Nanobody variants against XisI

The target is the XisI protein from an unclassified Alkalinema.

Target sequence: MERLEQYRDIITALLAEYAGGEVVQADSEIQTIYDRDRDHYQLVSLGWQGNRRFYSVLMNLDIKNGKVWIQRNETDRLTAQALVERGVRKEDIVLGLQPEYARADTGYSIA

Starting nanobody, numbered sequentially along the chain: EVQLVESGGGLVQAGGSLRLSCVASGIDLKDDDMAWYRQPPGNERDWVATIEKEKLFYADSVKGRFTVSRDNAKNTLYLQMNSLEPEDTATYYCWDVDENIWGQGTLVTVSS

Co-folded model of the target and the binder:
């Protein structure tokens, strides 16, 4: 199996697992949004709290140049660690939510 | 040639145990990150467990029931599966993450 395709499978399985672990109230839902053609993957929470509309992208992962970019994580999940555990190499993970100068000390790839 | 060969699968009653083996040739498993994945019939491959040096990681669905281990003298990765449930029915694959080499799989069927 090509490594890129395995990374796509890992990401989608991980987001599906995270979606299944969320408690969904009657006025809310959790969505997984996958674009495998352009390698954009999101976990989204949306709904109503009384008369207030909420819409929040909880997690955004991209694949760029063969590497998994963590672009947004508004959860308490340790997503970089979870990716490594499932077989994404550390050199193939980029903490995209951090400025480039801060990535050098993380043990993950700068870009 | 680099090769991974799984064995030890079979039919087992719910609540039973099996030990899967993954024997490597052409590579030394000691230094590699190794993982077990499984594919239930008609479904995608699911992560089961990983061994990274001496660190062990497990999917939530198998924690406390499955144990991954490595015997460097035999160049073999093991998956000990206890308290098996029908939902564990799948083809089990070992994966050398560093070399990106997969075994051909061994079928585990858990009957109720």
């Amino acid at each position: 199996m090509e490594r890129l395709e395995q990374y796509r499978d890992i990401i989608t399985a991980l987001l599906a697992e995270y979606a299944g672990g969320e408690v969904v109230q009657a006025d809310s839902e959790i969505q997984t949004i996958y674009d495998r053609d352009r390698d954009h993957y999101q976990l989204v929470s949306l709904g109503w709290q009384g008369n207030r509309r909420f819409y929040s992208v909880l997690m955004n992962l991209d694949i760029k140049n063969g590497k998994v970019w963590i672009q947004r994580n508004e959860t308490d999940r340790l997503t970089a660690q979870a990716l490594v555990e499932r077989g994404v190499r550390k050199e193939d993970i980029v903490l995209g939510l951090q400025p480039e100068y801060a990535r050098a000390d993380t043990g993950y790839s700068i870009a | 040639e680099v090769q991974l060969v799984e064995s030890g699968g079979g039919l087992v009653q719910a609540g039973g145990s099996l030990r899967l083996s993954c024997v490597a040739s052409g590579i030394d498993l000691k230094d590699d990150d190794m993982a077990w994945y499984r594919q239930p019939p008609g479904n995608e491959r699911d992560w089961v467990a990983t061994i990274e040096k001496e660190k062990l990681f497990y999917a939530d669905s198998v924690k406390g029931r499955f144990t991954v281990s490595r015997d460097n003298a035999k160049n073999t990765l093991y998956l000990q599966m206890n308290s098996l449930e029908p939902e564990d029915t799948a083809t089990y694959y070992c994966w050398d993450v560093d070399e990106n080499i997969w075994g051909q799989g061994t079928l585990v069927t858990v009957s109720s």

All structures and outcomes here come from comparing computed models of the complex, and none is measured.

The first variant, F57Y, adds a hydroxyl to a CDR2 ring that rests against target E85. Predicted affinity for this variant drops sharply. The nanobody no longer has a reliable placement, so its contacts cannot explain the loss, and the starting design remains the parent sequence.

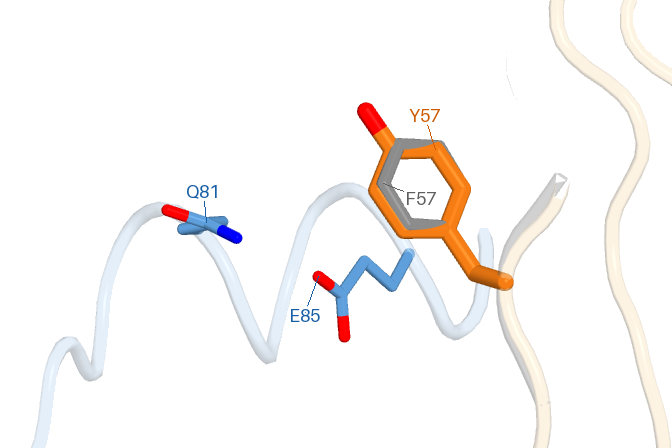
F57Y overlaid on the parent pose near target Q81 and E85, with the old side chain gray, the new one orange and target residues blue. Dashes in these pictures mark polar contacts in a single prediction; the text counts only contacts that most of the models share.

V97T/D98S changes two CDR3 residues whose backbones hydrogen-bond to target R3, with V97 also touching target G87. In the prediction, the change seems to hurt badly. No clear binding mode emerges. A polar threonine may suit the G87 contact poorly, or the acidic charge near R3 may matter, but the two effects cannot be separated.

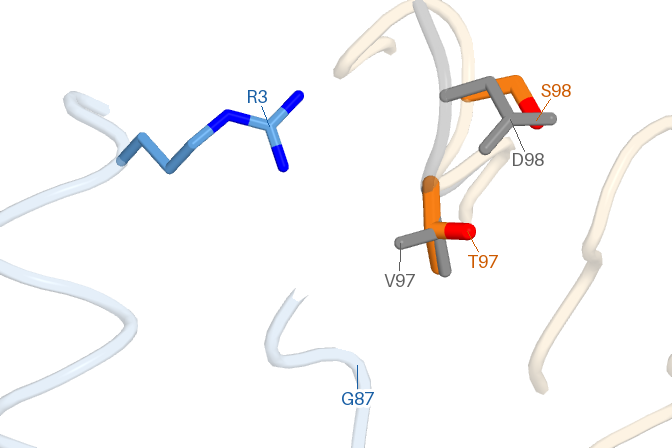
V97T/D98S overlaid on the parent pose, with target R3 and G87.

N100T replaces a CDR3 asparagine that hydrogen-bonds to the backbone of target M1 and lies against target R3. The variant's modelled binding falls far short of the parent sequence. Its position on the target is uncertain, perhaps because a side chain branched close to the backbone fits poorly beside the target's N-terminus.

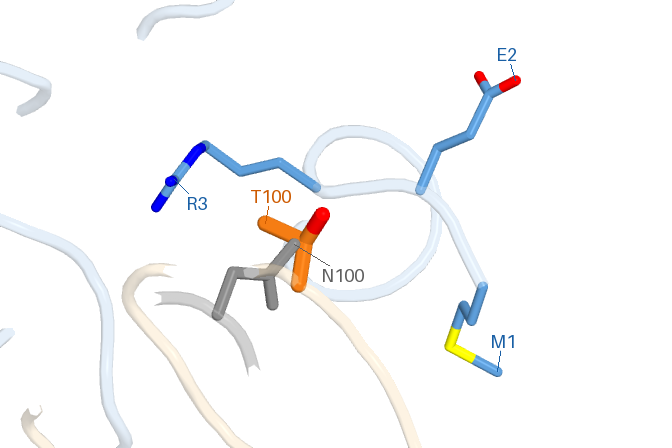
N100T beside target M1, E2 and R3.

F57V swaps the ring over target E85 for a small branched side chain. Introducing it is expected to lower binding greatly. The complex becomes poorly defined, and valine may be too short to cover the glutamate.

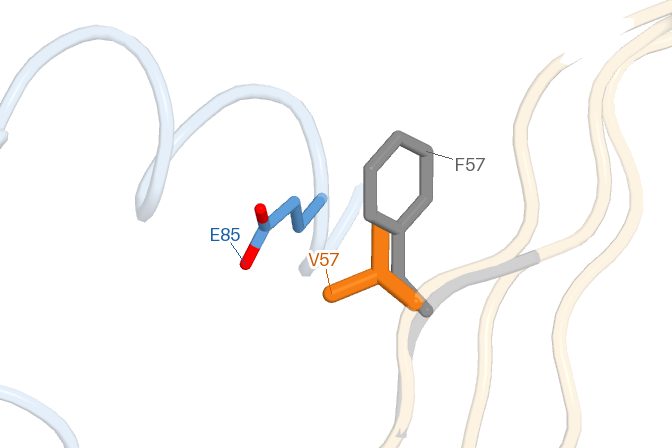
F57V overlaid on the parent pose, with target E85.

W95F shrinks the CDR3 tryptophan that spans target helix residues Q6 and I10 and target loop residue G87. The predicted binding verdict is strongly unfavorable. No dependable interface forms, which suggests that a single ring cannot bridge these two parts of the target.

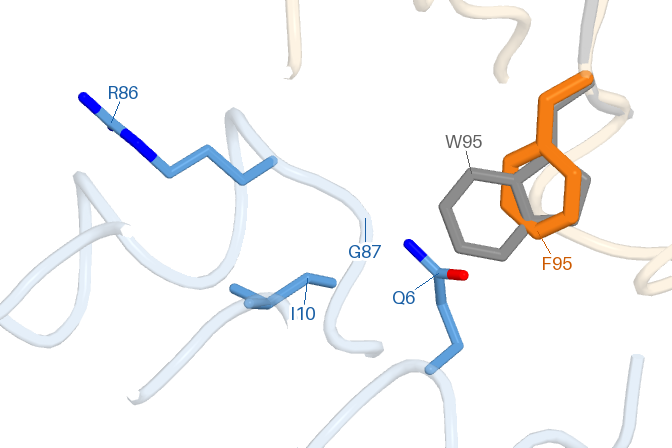
W95F overlaid on the parent pose, with target Q6, I10, R86 and G87.

N100P puts proline in place of the asparagine that meets target M1 and R3. Predicted affinity goes down steeply. The model cannot place this variant with confidence. Proline removes a backbone NH and, like threonine, restricts the backbone, so it may distort CDR3.

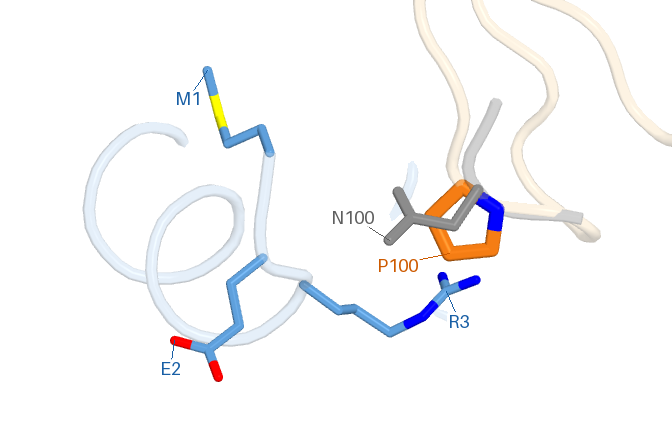
N100P overlaid on the parent pose, with target M1, E2 and R3.

F57M trades the ring against target E85 for a flexible hydrophobic chain. The change seems to hurt computed binding severely. The docking is again unresolved, suggesting that hydrophobicity alone is not enough here and that shape matters.

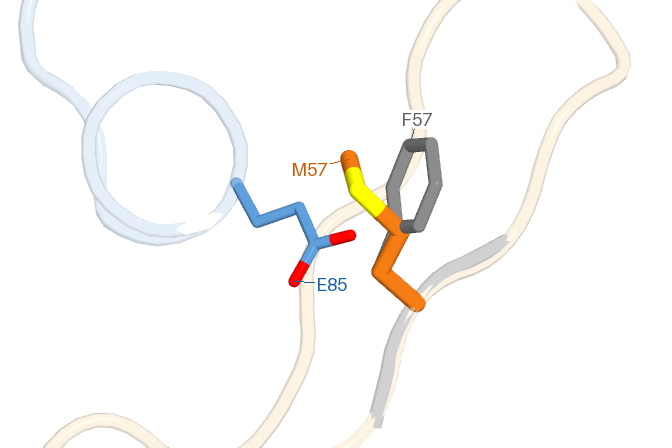
F57M overlaid on the parent pose, with target E85.

V97I adds one carbon to the CDR3 residue that touches target G87 and bonds through its backbone to target R3. In modelled binding, this variant outperforms the parent sequence. Both contacts persist and no new partner appears, so the gain may come from a snugger fit against glycine, which has no side chain to fill the space. V97I is carried forward.

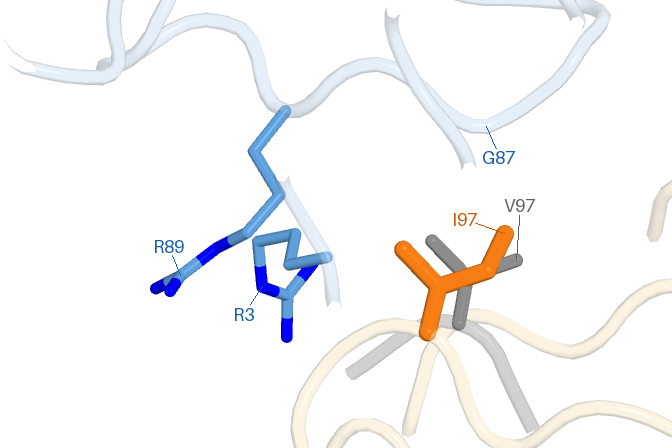
V97I with target R3, G87 and R89.

I97A cuts that isoleucine, beside target G87 and R3, back to a methyl group. Introducing it is predicted to weaken binding greatly. The bound arrangement becomes uncertain, consistent with a need for nonpolar bulk here, and the parent sequence keeps I97.

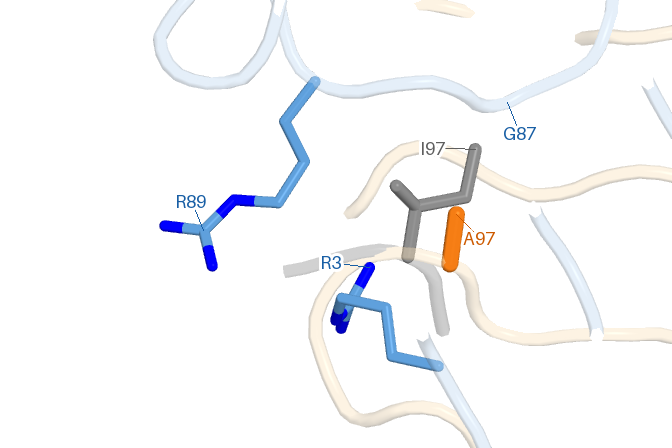
I97A with target R3, G87 and R89.

W95T replaces the indole lying across target Q6, I10 and G87 with a small polar group. The computed verdict on binding is strongly unfavorable. As with phenylalanine, no convincing complex results, so the full breadth of tryptophan is probably needed.

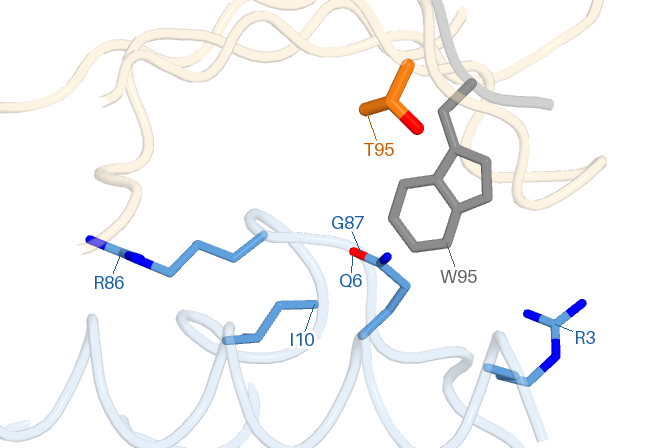
W95T with target R3, Q6, I10, R86 and G87.

D33Q/F57Y changes a CDR1 aspartate that has no lasting target contact, along with the CDR2 ring on target E85. Predicted affinity for this variant goes up. Q33 hydrogen-bonds to the backbone of target V84, while Y57 still rests on E85. Glutamine is longer than aspartate and can donate a hydrogen bond, which may explain the gain, but neither mutation is tested alone on this parent sequence. F57Y fares badly in the starting design, so its effect appears to depend on the surrounding sequence. Both mutations are carried forward.

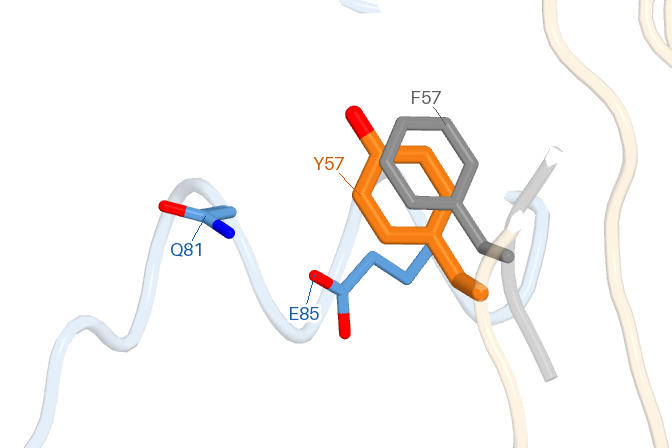
The F57Y mutation of the pair, with target Q81 and E85.

L29I moves the branch point of a CDR1 side chain that does not consistently touch the target. The change seems to do little to predicted binding. I29 makes no stable contact either, which likely explains the result, and the parent sequence keeps L29.

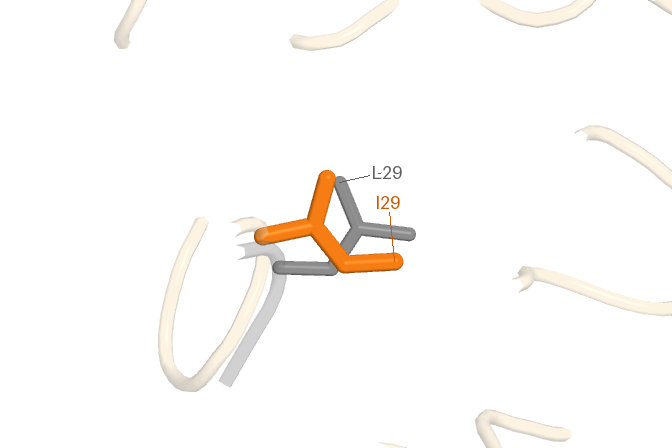
L29I, with no target residue close enough to draw.

T50A trims a CDR2 threonine that sits against target E85 and hydrogen-bonds to its backbone. In predicted binding, the variant underperforms the parent sequence by a wide margin. It has no well-defined position on the target, plausibly because alanine lacks both the hydroxyl and the bulk to hold E85.

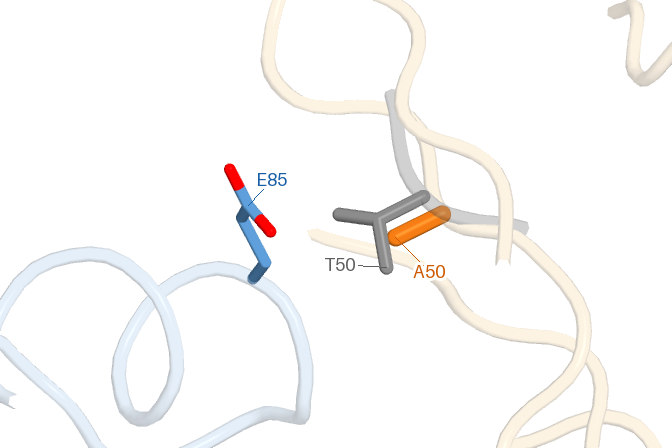
T50A with target E85.

Q33H/N100D alters the glutamine bonded to the backbone of target V84 and the asparagine on target R3, which by now lacks its bond to target M1. Introducing the pair is expected to leave binding about the same. H33 keeps the hydrogen bond and also leans on V84, while D100 stays against R3. Aspartate may be tolerated because it shares asparagine's shape, although opposing effects of the two mutations could cancel. Neither is kept.

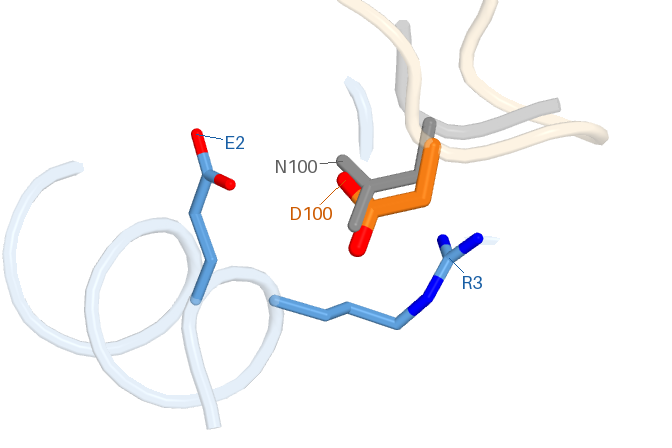
The N100D mutation of the pair, with target E2 and R3.

T50P places proline where threonine touches target E85 and bonds to its backbone. The predicted verdict is heavily unfavorable. No trustworthy interface remains. Like alanine, proline has no hydroxyl, and it may also disturb the nanobody's strand.

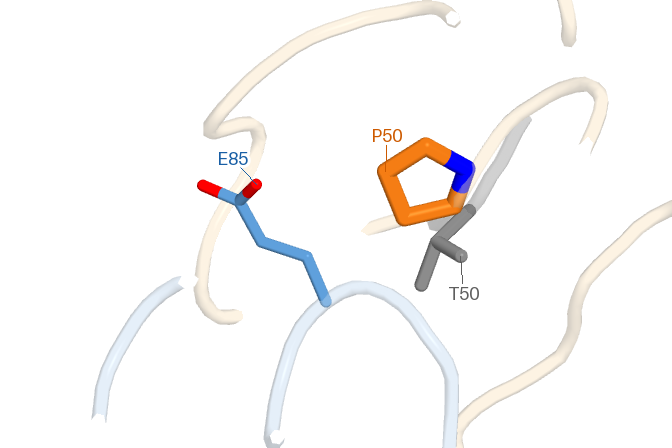
T50P overlaid on the parent pose, with target E85.

Q33Y puts a large aromatic side chain in place of the glutamine whose one partner is the backbone of target V84. Predicted affinity goes up. Y33 hydrogen-bonds to the backbones of target V84 and V88 and lies against target V84, G87, V88 and R89. Tyrosine probably suits this helix end because its hydroxyl can reach exposed backbone groups while its ring covers the adjoining loop. Q33Y is carried forward.

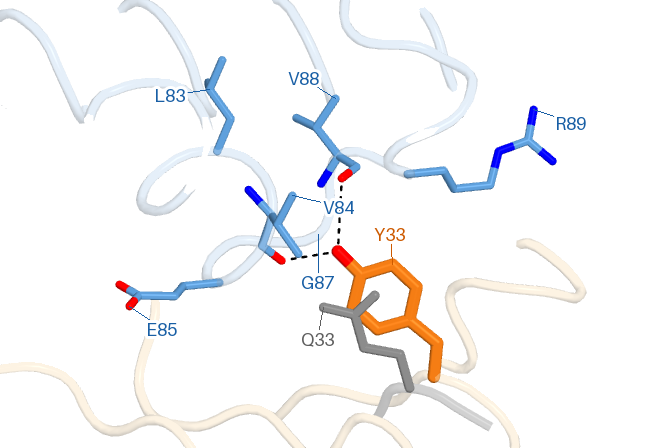
Q33Y with target L83, V84, E85, G87, V88 and R89.

The best design overall is D33Y/F57Y/V97I relative to the starting nanobody, and its predicted binding is far better.

Final sequence: EVQLVESGGGLVQAGGSLRLSCVASGIDLKDDYMAWYRQPPGNERDWVATIEKEKLYYADSVKGRFTVSRDNAKNTLYLQMNSLEPEDTATYYCWDIDENIWGQGTLVTVSS

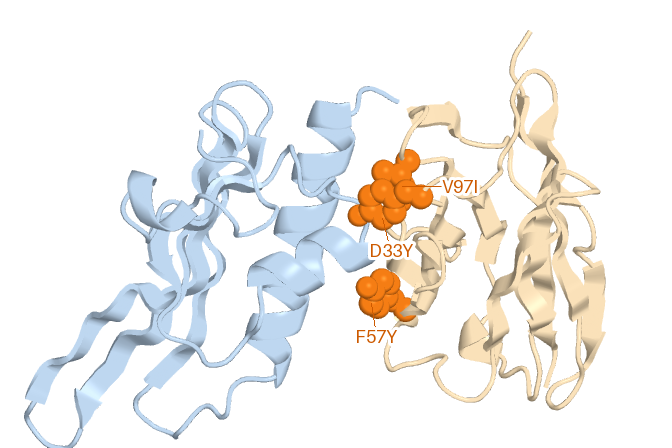
The final complex, with the target pale blue, the nanobody pale orange and the side chains of D33Y/F57Y/V97I as orange spheres.

The predictions favor a binder that holds both the target's helix end and loop from V84 to R89 and its N-terminal helix at R3, Q6 and I10. Around the loop, the hydrogen bonds go to the target's backbone, from nanobody Y33 and T50 and from framework Y37 and W47. Those two framework residues are untested, as are nanobody W102 against target Q6 and nanobody D60 near the like charge of target E17.

On the nanobody, the models prefer a hydrogen-bonding aromatic at 33, ideally tyrosine, along with threonine at 50, tryptophan at 95 and a bulky nonpolar side chain such as isoleucine at 97. Position 57 favors an aromatic ring, with tyrosine succeeding only alongside the mutations at 33 and 97. Position 100 accepts asparagine and possibly aspartate. The predictions argue against smaller side chains at 95 or 97, loss of the ring at 57, alanine or proline at 50, and threonine or proline at 100.